# Editing a nanobody against a PilT domain protein

The starting design was a 117-residue nanobody (VHH) modelled against a PilT protein domain-containing protein from Gammaproteobacteria. All structures and binding effects described here were computed, and none were measured.

Target sequence: MYLLDTNVISELRKSGTNRLDQNVRRWAESVSAEHLYLSVITMAELEMGVLSLERRDPQQAMPLRIWLNQVVKTHFQGRILDITQNVASHYAQINVPNRVAVMDGLIAATAMANNLVVVTRNTADFPTVRAINPFEFE

Starting nanobody: QVQLQESGGGLVQAGGSLRLSCKASGISSEFMLSTWYRQAPGKERELVALIDMSGTTKTVDSVKGRFTISRDNVQNTVYLEMNNLKPEDTAVYYCNAYARLNFLGYWGQGTQVTVSS

Predicted starting complex, target first:
Amino acid sequence: MYLLDTNVISELRKSGTNRLDQNVRRWAESVSAEHLYLSVITMAELEMGVLSLERRDPQQAMPLRIWLNQVVKTHFQGRILDITQNVASHYAQINVPNRVAVMDGLIAATAMANNLVVVTRNTADFPTVRAINPFEFE
Amino acid sequence: QVQLQESGGGLVQAGGSLRLSCKASGISSEFMLSTWYRQAPGKERELVALIDMSGTTKTVDSVKGRFTISRDNVQNTVYLEMNNLKPEDTAVYYCNAYARLNFLGYWGQGTQVTVSS
Repeated sequence: MYLLDTNVISELRKSGTNRLDQNVRRWAESVSAEHLYLSVITMAELEMGVLSLERRDPQQAMPLRIWLNQVVKTHFQGRILDITQNVASHYAQINVPNRVAVMDGLIAATAMANNLVVVTRNTADFPTVRAINPFEFE
Repeated sequence: QVQLQESGGGLVQAGGSLRLSCKASGISSEFMLSTWYRQAPGKERELVALIDMSGTTKTVDSVKGRFTISRDNVQNTVYLEMNNLKPEDTAVYYCNAYARLNFLGYWGQGTQVTVSS
């Protein structure tokens, strides 16, 4: 069971191009999509990215808006995890004695509360939980 | 594994019609979203039409009322019916689809549509 962070799901959007990292493609093909989860934090980050592009270049943003609304939200329906009291308790634990970045800490706490492995390009940002880097998948 | 193949392009007179097909092959061909894009020479690739898993469709304003997207789940094929074609519709047309099972998107190689005046 895996919790995808923003850099991984953004990479997966590049599917079907020569721009998608081949290791990430192989990893995605090796796992069942029903075992993939998102945090509401990741959903917020994706939405902020789409909103920002819509302000600058609405025509370029249209495929990204469609992907977020029609692919991501549909695919992960029932598998987008909230920040609960239990998540907040884990969040507090991972920030003592050493603080972590807020968004990374909330993703880590979500993974701890739900027994998930964080999937990220930056495993060093998640020292308190199991994390894997699909860009290094053999 | 999953492959998309476009067909049905060609040369047509202005006012004419074409039907493009995008046939999917592979172990899993069920798609959450299927989309037609086009790219005219020297221009960026642009969205034309889409159809989701429920069969809900959307077309961009420049082709609304002239182009219709549809799907045949038995044939694993997505169609683009193009009517009242104009020279500005001249482009390479690409299909794109996101698979339900692995969250991956796939692209076809494209089919040329040329509309002469």

Residues are numbered sequentially along each chain, without an antibody numbering scheme.

CDR3 made the broadest contact. Its F103 sat among target I9, L12, W67, V71, V72, H75 and F76, a largely hydrophobic group of helical residues. Beside it, Y98 lay against target W67 and V71, and L104 against S15 and E29, while G105 and framework W107 met the target loop at S15 to T17. Binder M32 and L33 in CDR1, L50 in CDR2 and framework L47 lined the target's helical stretch from M62 to H75. Each mutant was built on, and compared with, the best design so far, called the current lead.

## 1. M32L

M32L left the binder's predicted hold on the target about as it was. In CDR1, methionine had touched target V71 and H75, and leucine kept V71 while exchanging H75 for T74. Two hydrophobic side chains of similar size apparently served equally well. The starting design remained the lead.

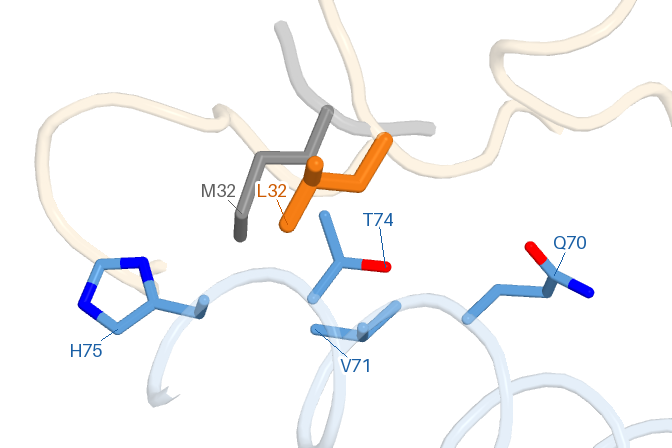
Binder M32L beside target Q70, V71, T74 and H75, with the old side chain in gray, the new one in orange and target residues in blue. These views use one predicted model apiece and draw its polar contacts as dashes; the text goes by what most predictions agree on, which may be fewer bonds.

## 2. L101F

When it came to L101F, predicted binding stayed roughly where it was. This CDR3 position only grazed target A33, whether it held leucine or phenylalanine, so the larger ring seemingly had little surface to work with. The edit was not kept.

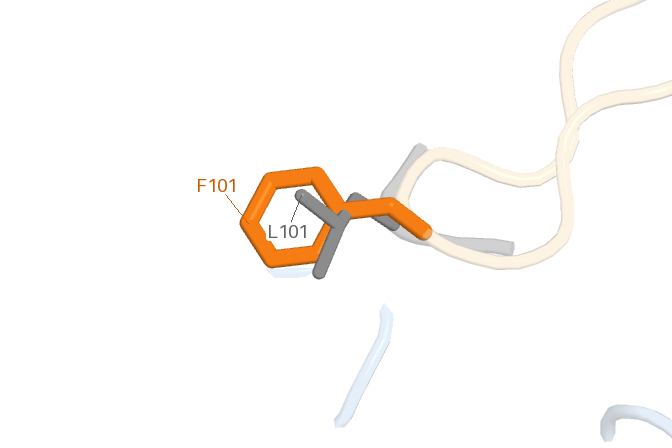
Binder L101F, with no target residue near enough to be drawn.

## 3. G105Q

The G105Q substitution reduced predicted affinity. The CDR3 glycine had hydrogen-bonded through its backbone to target S15 and to the backbone of G16. Glutamine kept the S15 bond and lay against that residue, but lost the bond to G16. It also bonded to the backbone of target R13, while binder Y98 lost its own bond there. Glycine may suit this spot because having no side chain lets the two backbones approach closely. The lead kept G105.

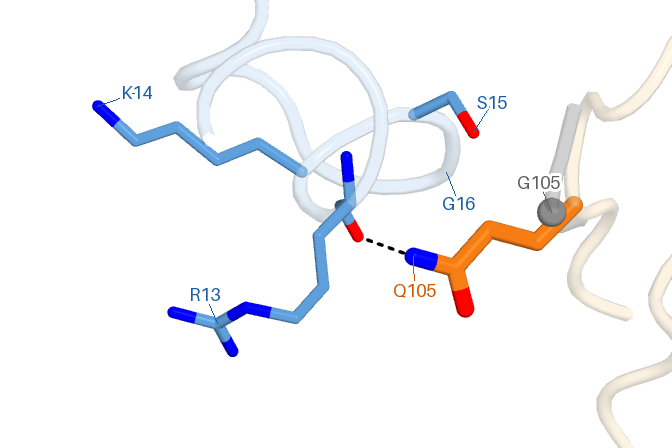
Binder G105Q beside target R13, K14, S15 and G16.

## 4. L33Y

Under L33Y, predicted affinity went down. Leucine in CDR1 had rested on target I66, Q70 and V71, and tyrosine lost Q70. Elsewhere, binder K58 replaced L47 against target M62, and binder Y98 and W107 gained hydrogen bonds to the target backbone at G16 and S15, respectively. These shifts suggest that the bulkier ring changed how the nanobody sat. The edit was dropped.

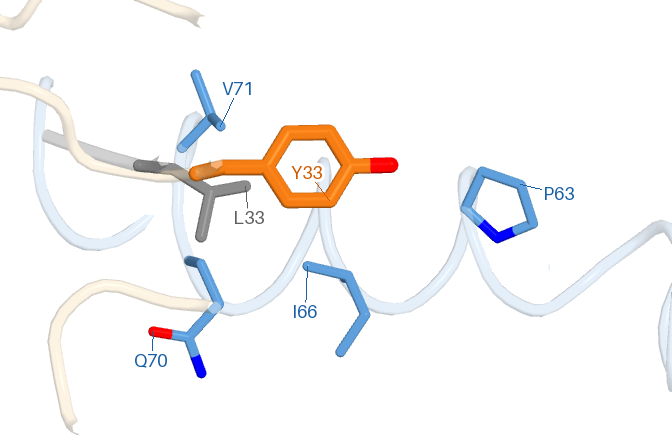
Binder L33Y beside target P63, I66, Q70 and V71.

## 5. L104D

L104D left the predicted hold far looser than that of the current lead. The CDR3 leucine had lain against target S15 and E29, whereas the mutant could not be placed reliably on the target. Aspartate offers less nonpolar surface and would bring a negative charge close to E29, either of which could account for the loss. Leucine stayed.

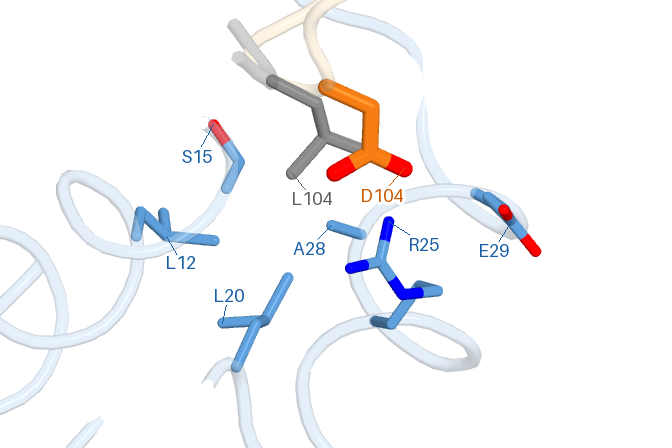
Binder L104D with target L12, S15, L20, R25, A28 and E29.

## 6. M32Y, Y98Q and L101M

With M32Y, Y98Q and L101M together, predicted binding got worse. The model settled on no dependable arrangement, so the new contacts were unknown. Previously, binder M32 had met target V71 and H75, L101 had brushed A33, and Y98 had covered W67 and V71 while bonding to the R13 backbone. Losing that aromatic ring was a plausible cost, but the edits could not be separated. None was kept.

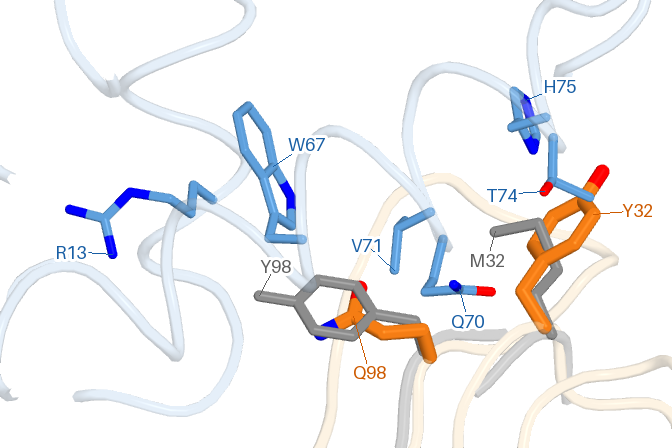
Binder M32Y and Y98Q, laid onto the earlier design's pose, with target R13, W67, Q70, V71, T74 and H75.

## 7. Y98L

The Y98L substitution lowered predicted affinity. It also left the binding pose uncertain. Leucine is hydrophobic, but lacks both the broad ring that tyrosine had set against target W67 and V71 and a group able to bond to the R13 backbone. Hydrophobicity alone was apparently not enough at this CDR3 position, and the lead was unchanged.

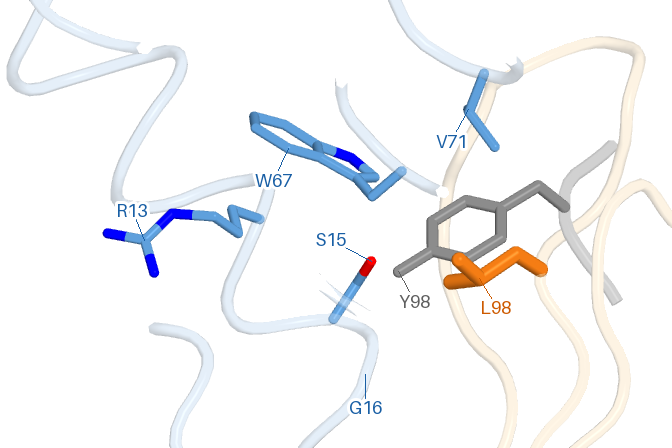
Binder Y98L with target R13, S15, G16, W67 and V71.

## 8. L50W

Under L50W, predicted affinity rose sharply. The CDR2 leucine had reached only target I66, while tryptophan extended to Q70, one helical turn along. Its wide indole ring probably covered helix surface that leucine had left open. This mutant became the current lead.

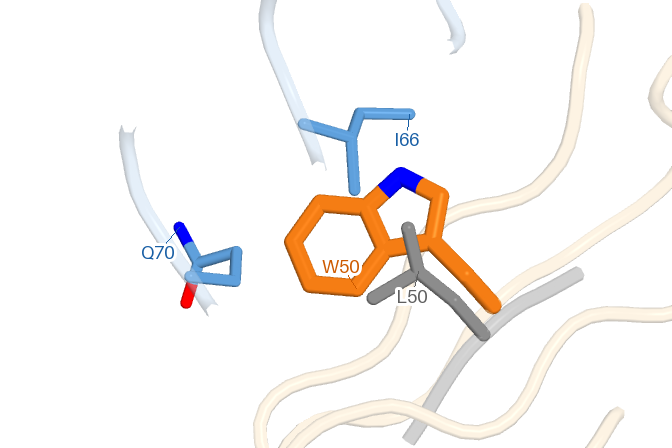
Binder L50W beside target I66 and Q70.

## 9. N102L

N102L loosened the predicted hold relative to the current lead. In CDR3, asparagine had skimmed target A33, and leucine touched H75 just as lightly. Binder R100 gained a backbone hydrogen bond to target H75, but binder L47 lost target P63, W50 lost Q70, and Y98 lost its bond to R13. The cost seemed to lie in these changes elsewhere. The mutant was set aside.

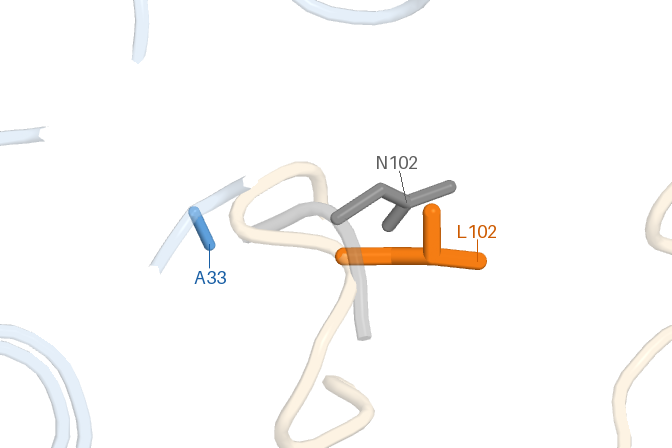
Binder N102L near target A33.

## 10. Y98H, F103W and G105P

When Y98H, F103W and G105P were combined in CDR3, predicted binding got much worse. Histidine kept target V71 but lost W67 and the R13 bond. Tryptophan occupied the phenylalanine's site and also reached W67, which F103 did not touch in this lead. Proline, which has no backbone NH, lay against target S15 without glycine's hydrogen bond. Binder M32 and L33 also lost target V71. No single edit could be blamed, and all were discarded.

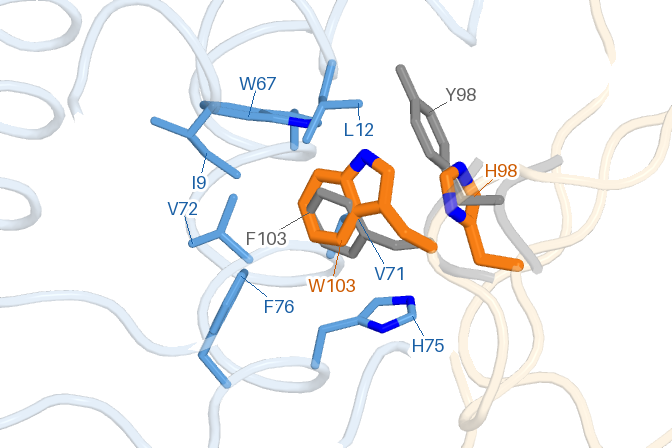
Binder F103W and Y98H with target I9, L12, W67, V71, V72, H75 and F76.

## 11. E30G, D52N and N102L

The substitutions E30G, D52N and N102L together enhanced predicted affinity. Position 30 in CDR1 made no lasting contact before or after. In CDR2, D52 had hardly met target Q70, whereas asparagine, whose amide can both donate and accept, hydrogen-bonded to it. L102 now rested against target E29.

Nearby, binder A99 and L101 gained backbone bonds to target H75 and A33, respectively, and F103 regained W67, although M32 lost V71 and L104 lost S15. Since N102L alone had lowered predicted affinity, its effect may depend on the other edits, and credit belonged only to the set. All three entered the new lead.

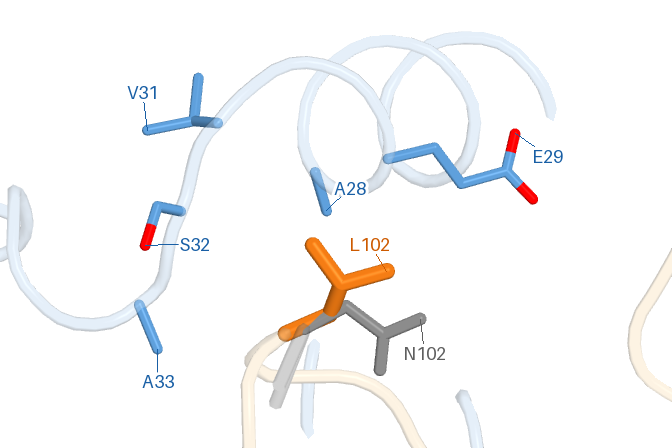
Binder N102L beside target A28, E29, V31, S32 and A33.

## 12. N96S, L101N and F103M

Under N96S, L101N and F103M, all in CDR3, predicted affinity fell. Binder N96 had bonded to the backbone of target G16, which the shorter serine scarcely reached. Position 101 lost its backbone bond to target A33, and A99 lost its bond to H75. Methionine at 103 kept target V71, H75 and F76 but gave up I9, L12, W67 and V72. Poorer filling of that site and the missing bonds may both have mattered. The lead stood.

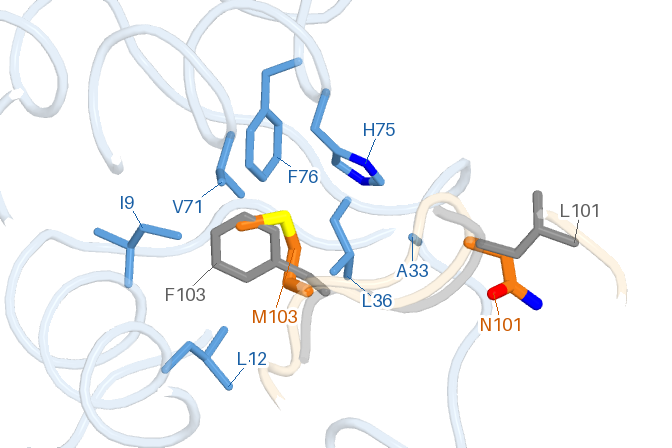
Binder F103M and L101N with target I9, L12, A33, L36, V71, H75 and F76.

## 13. L102I

L102I left the predicted hold essentially unchanged. Leucine had rested on target E29, while isoleucine made only glancing contact with A28, E29, V31, A33 and H75. This CDR3 position seemed to tolerate either branching pattern. Leucine was retained.

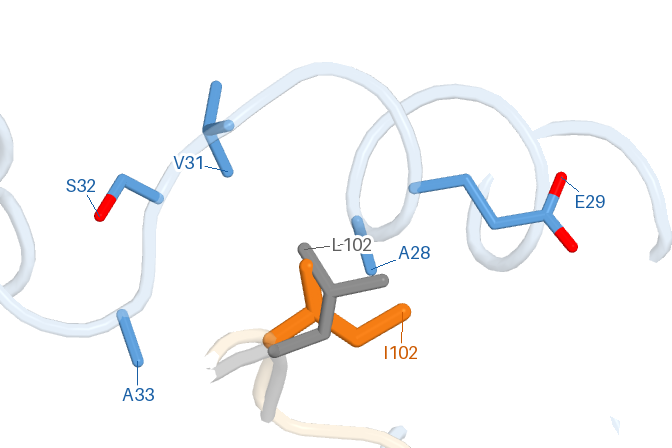
Binder L102I beside target A28, E29, V31, S32 and A33.

## 14. F103N, L104S and G105N

With F103N, L104S and G105N, predicted binding got far worse. No trustworthy pose emerged. In the lead, binder F103 had filled the hydrophobic site, L104 had lain against target A28 and E29, and G105 had bonded to S15. Making this whole CDR3 stretch polar probably removed much of its anchoring surface, though each edit's share was unknown. None went forward.

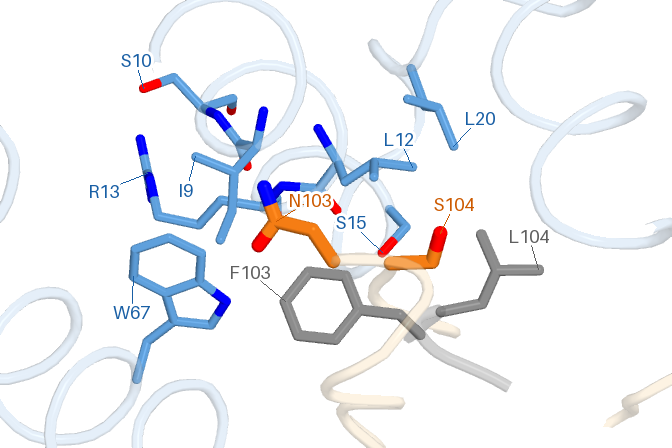
Binder F103N and L104S, laid onto the earlier design's pose, with target I9, S10, L12, R13, S15, L20 and W67.

## 15. L104K

The L104K substitution greatly reduced predicted affinity. Lysine formed a salt bridge with target E29, but gave up leucine's close fit against A28 and E29. Binder A99 and L101 lost their backbone bonds to target H75 and A33, and binder E44 lost a bond to Q60. As aspartate had also fared badly here, the position appeared to need nonpolar bulk more than charge of either sign. L104 stayed.

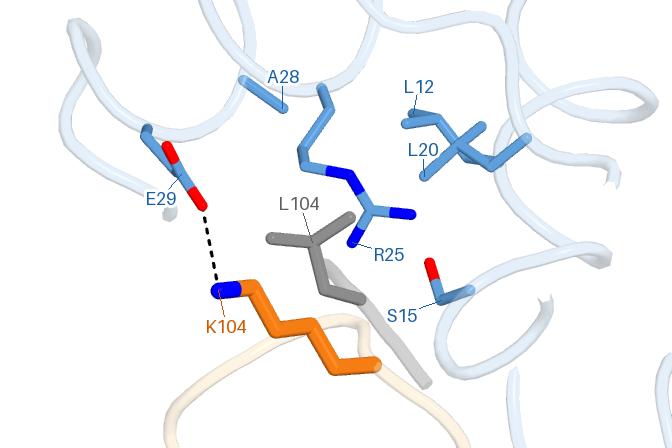
Binder L104K with target L12, S15, L20, R25, A28 and E29.

## 16. L33Y, Y98L and L102I

Under L33Y, Y98L and L102I, predicted affinity dropped steeply. Binder Y33 kept target I66, Q70 and V71, and I102 kept E29, but L98 lost W67 and the R13 bond, retaining only V71. The bonds from binder N52 to target Q70 and from A99 to H75 also disappeared. The first two edits had each been unfavorable alone in the starting design, making them likelier causes than L102I. The combination was dropped.

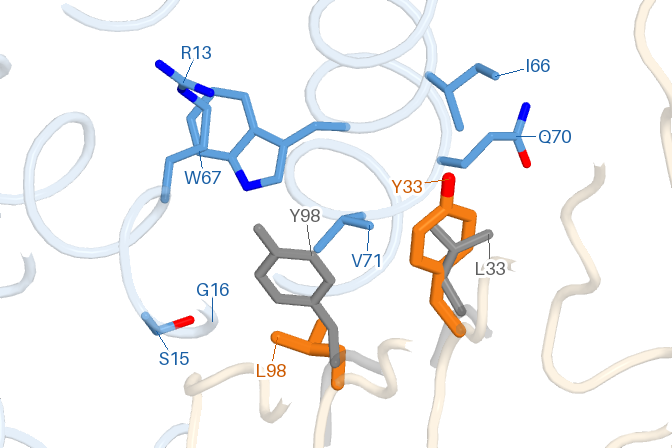
Binder L33Y and Y98L with target R13, S15, G16, I66, W67, Q70 and V71.

## 17. Y98W

Y98W tightened the predicted hold on the target. Tryptophan gave up tyrosine's hydrogen bond to the target R13 backbone, but kept W67 and V71 and spread across R13 and S15. Binder L47 also shifted from target P63 to I66. Together with the losses for smaller residues at 98, this suggested that broad aromatic coverage mattered more than the hydrogen bond. The mutant became the lead.

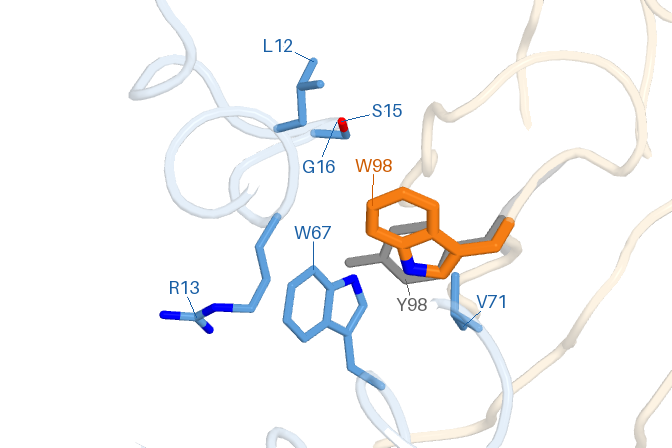
Binder Y98W with target L12, R13, S15, G16, W67 and V71.

## The final design

The best design carried E30G, L50W, D52N, Y98W and N102L. It was predicted to bind far better than the start, and its interface was modelled with confidence.

Final nanobody: QVQLQESGGGLVQAGGSLRLSCKASGISSGFMLSTWYRQAPGKERELVAWINMSGTTKTVDSVKGRFTISRDNVQNTVYLEMNNLKPEDTAVYYCNAWARLLFLGYWGQGTQVTVSS

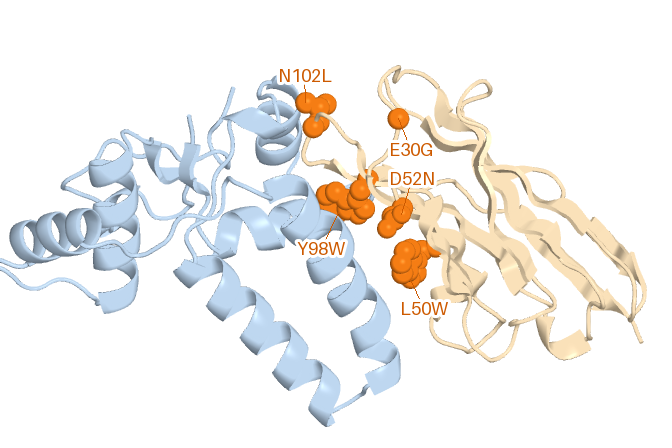
The whole final complex, with the target in pale blue, the binder in pale orange and side chains that differ from the start as orange spheres.

## What this target wants from a binder

The predictions favored large aromatic side chains at two binder positions: W50 across target I66 and Q70, and W98 across R13, S15, W67 and V71. They also supported keeping F103 in the hydrophobic site between target I9, L12 and the W67 to F76 stretch, although it was never changed alone.

Around these, the models preferred leucine at binder 33 and 104, and glycine at 105 for backbone bonding to target S15 and G16. N52, bonded to target Q70, and L102 were favored only as a set with G30. Conservative hydrophobic swaps at binder 32, 101 and 102 made little predicted difference.

The predictions argued against smaller residues at 98, tyrosine at 33, added bulk at 105 and a polar stretch from 103 to 105. They also strongly disfavored charge at 104, even when it formed a salt bridge with the target.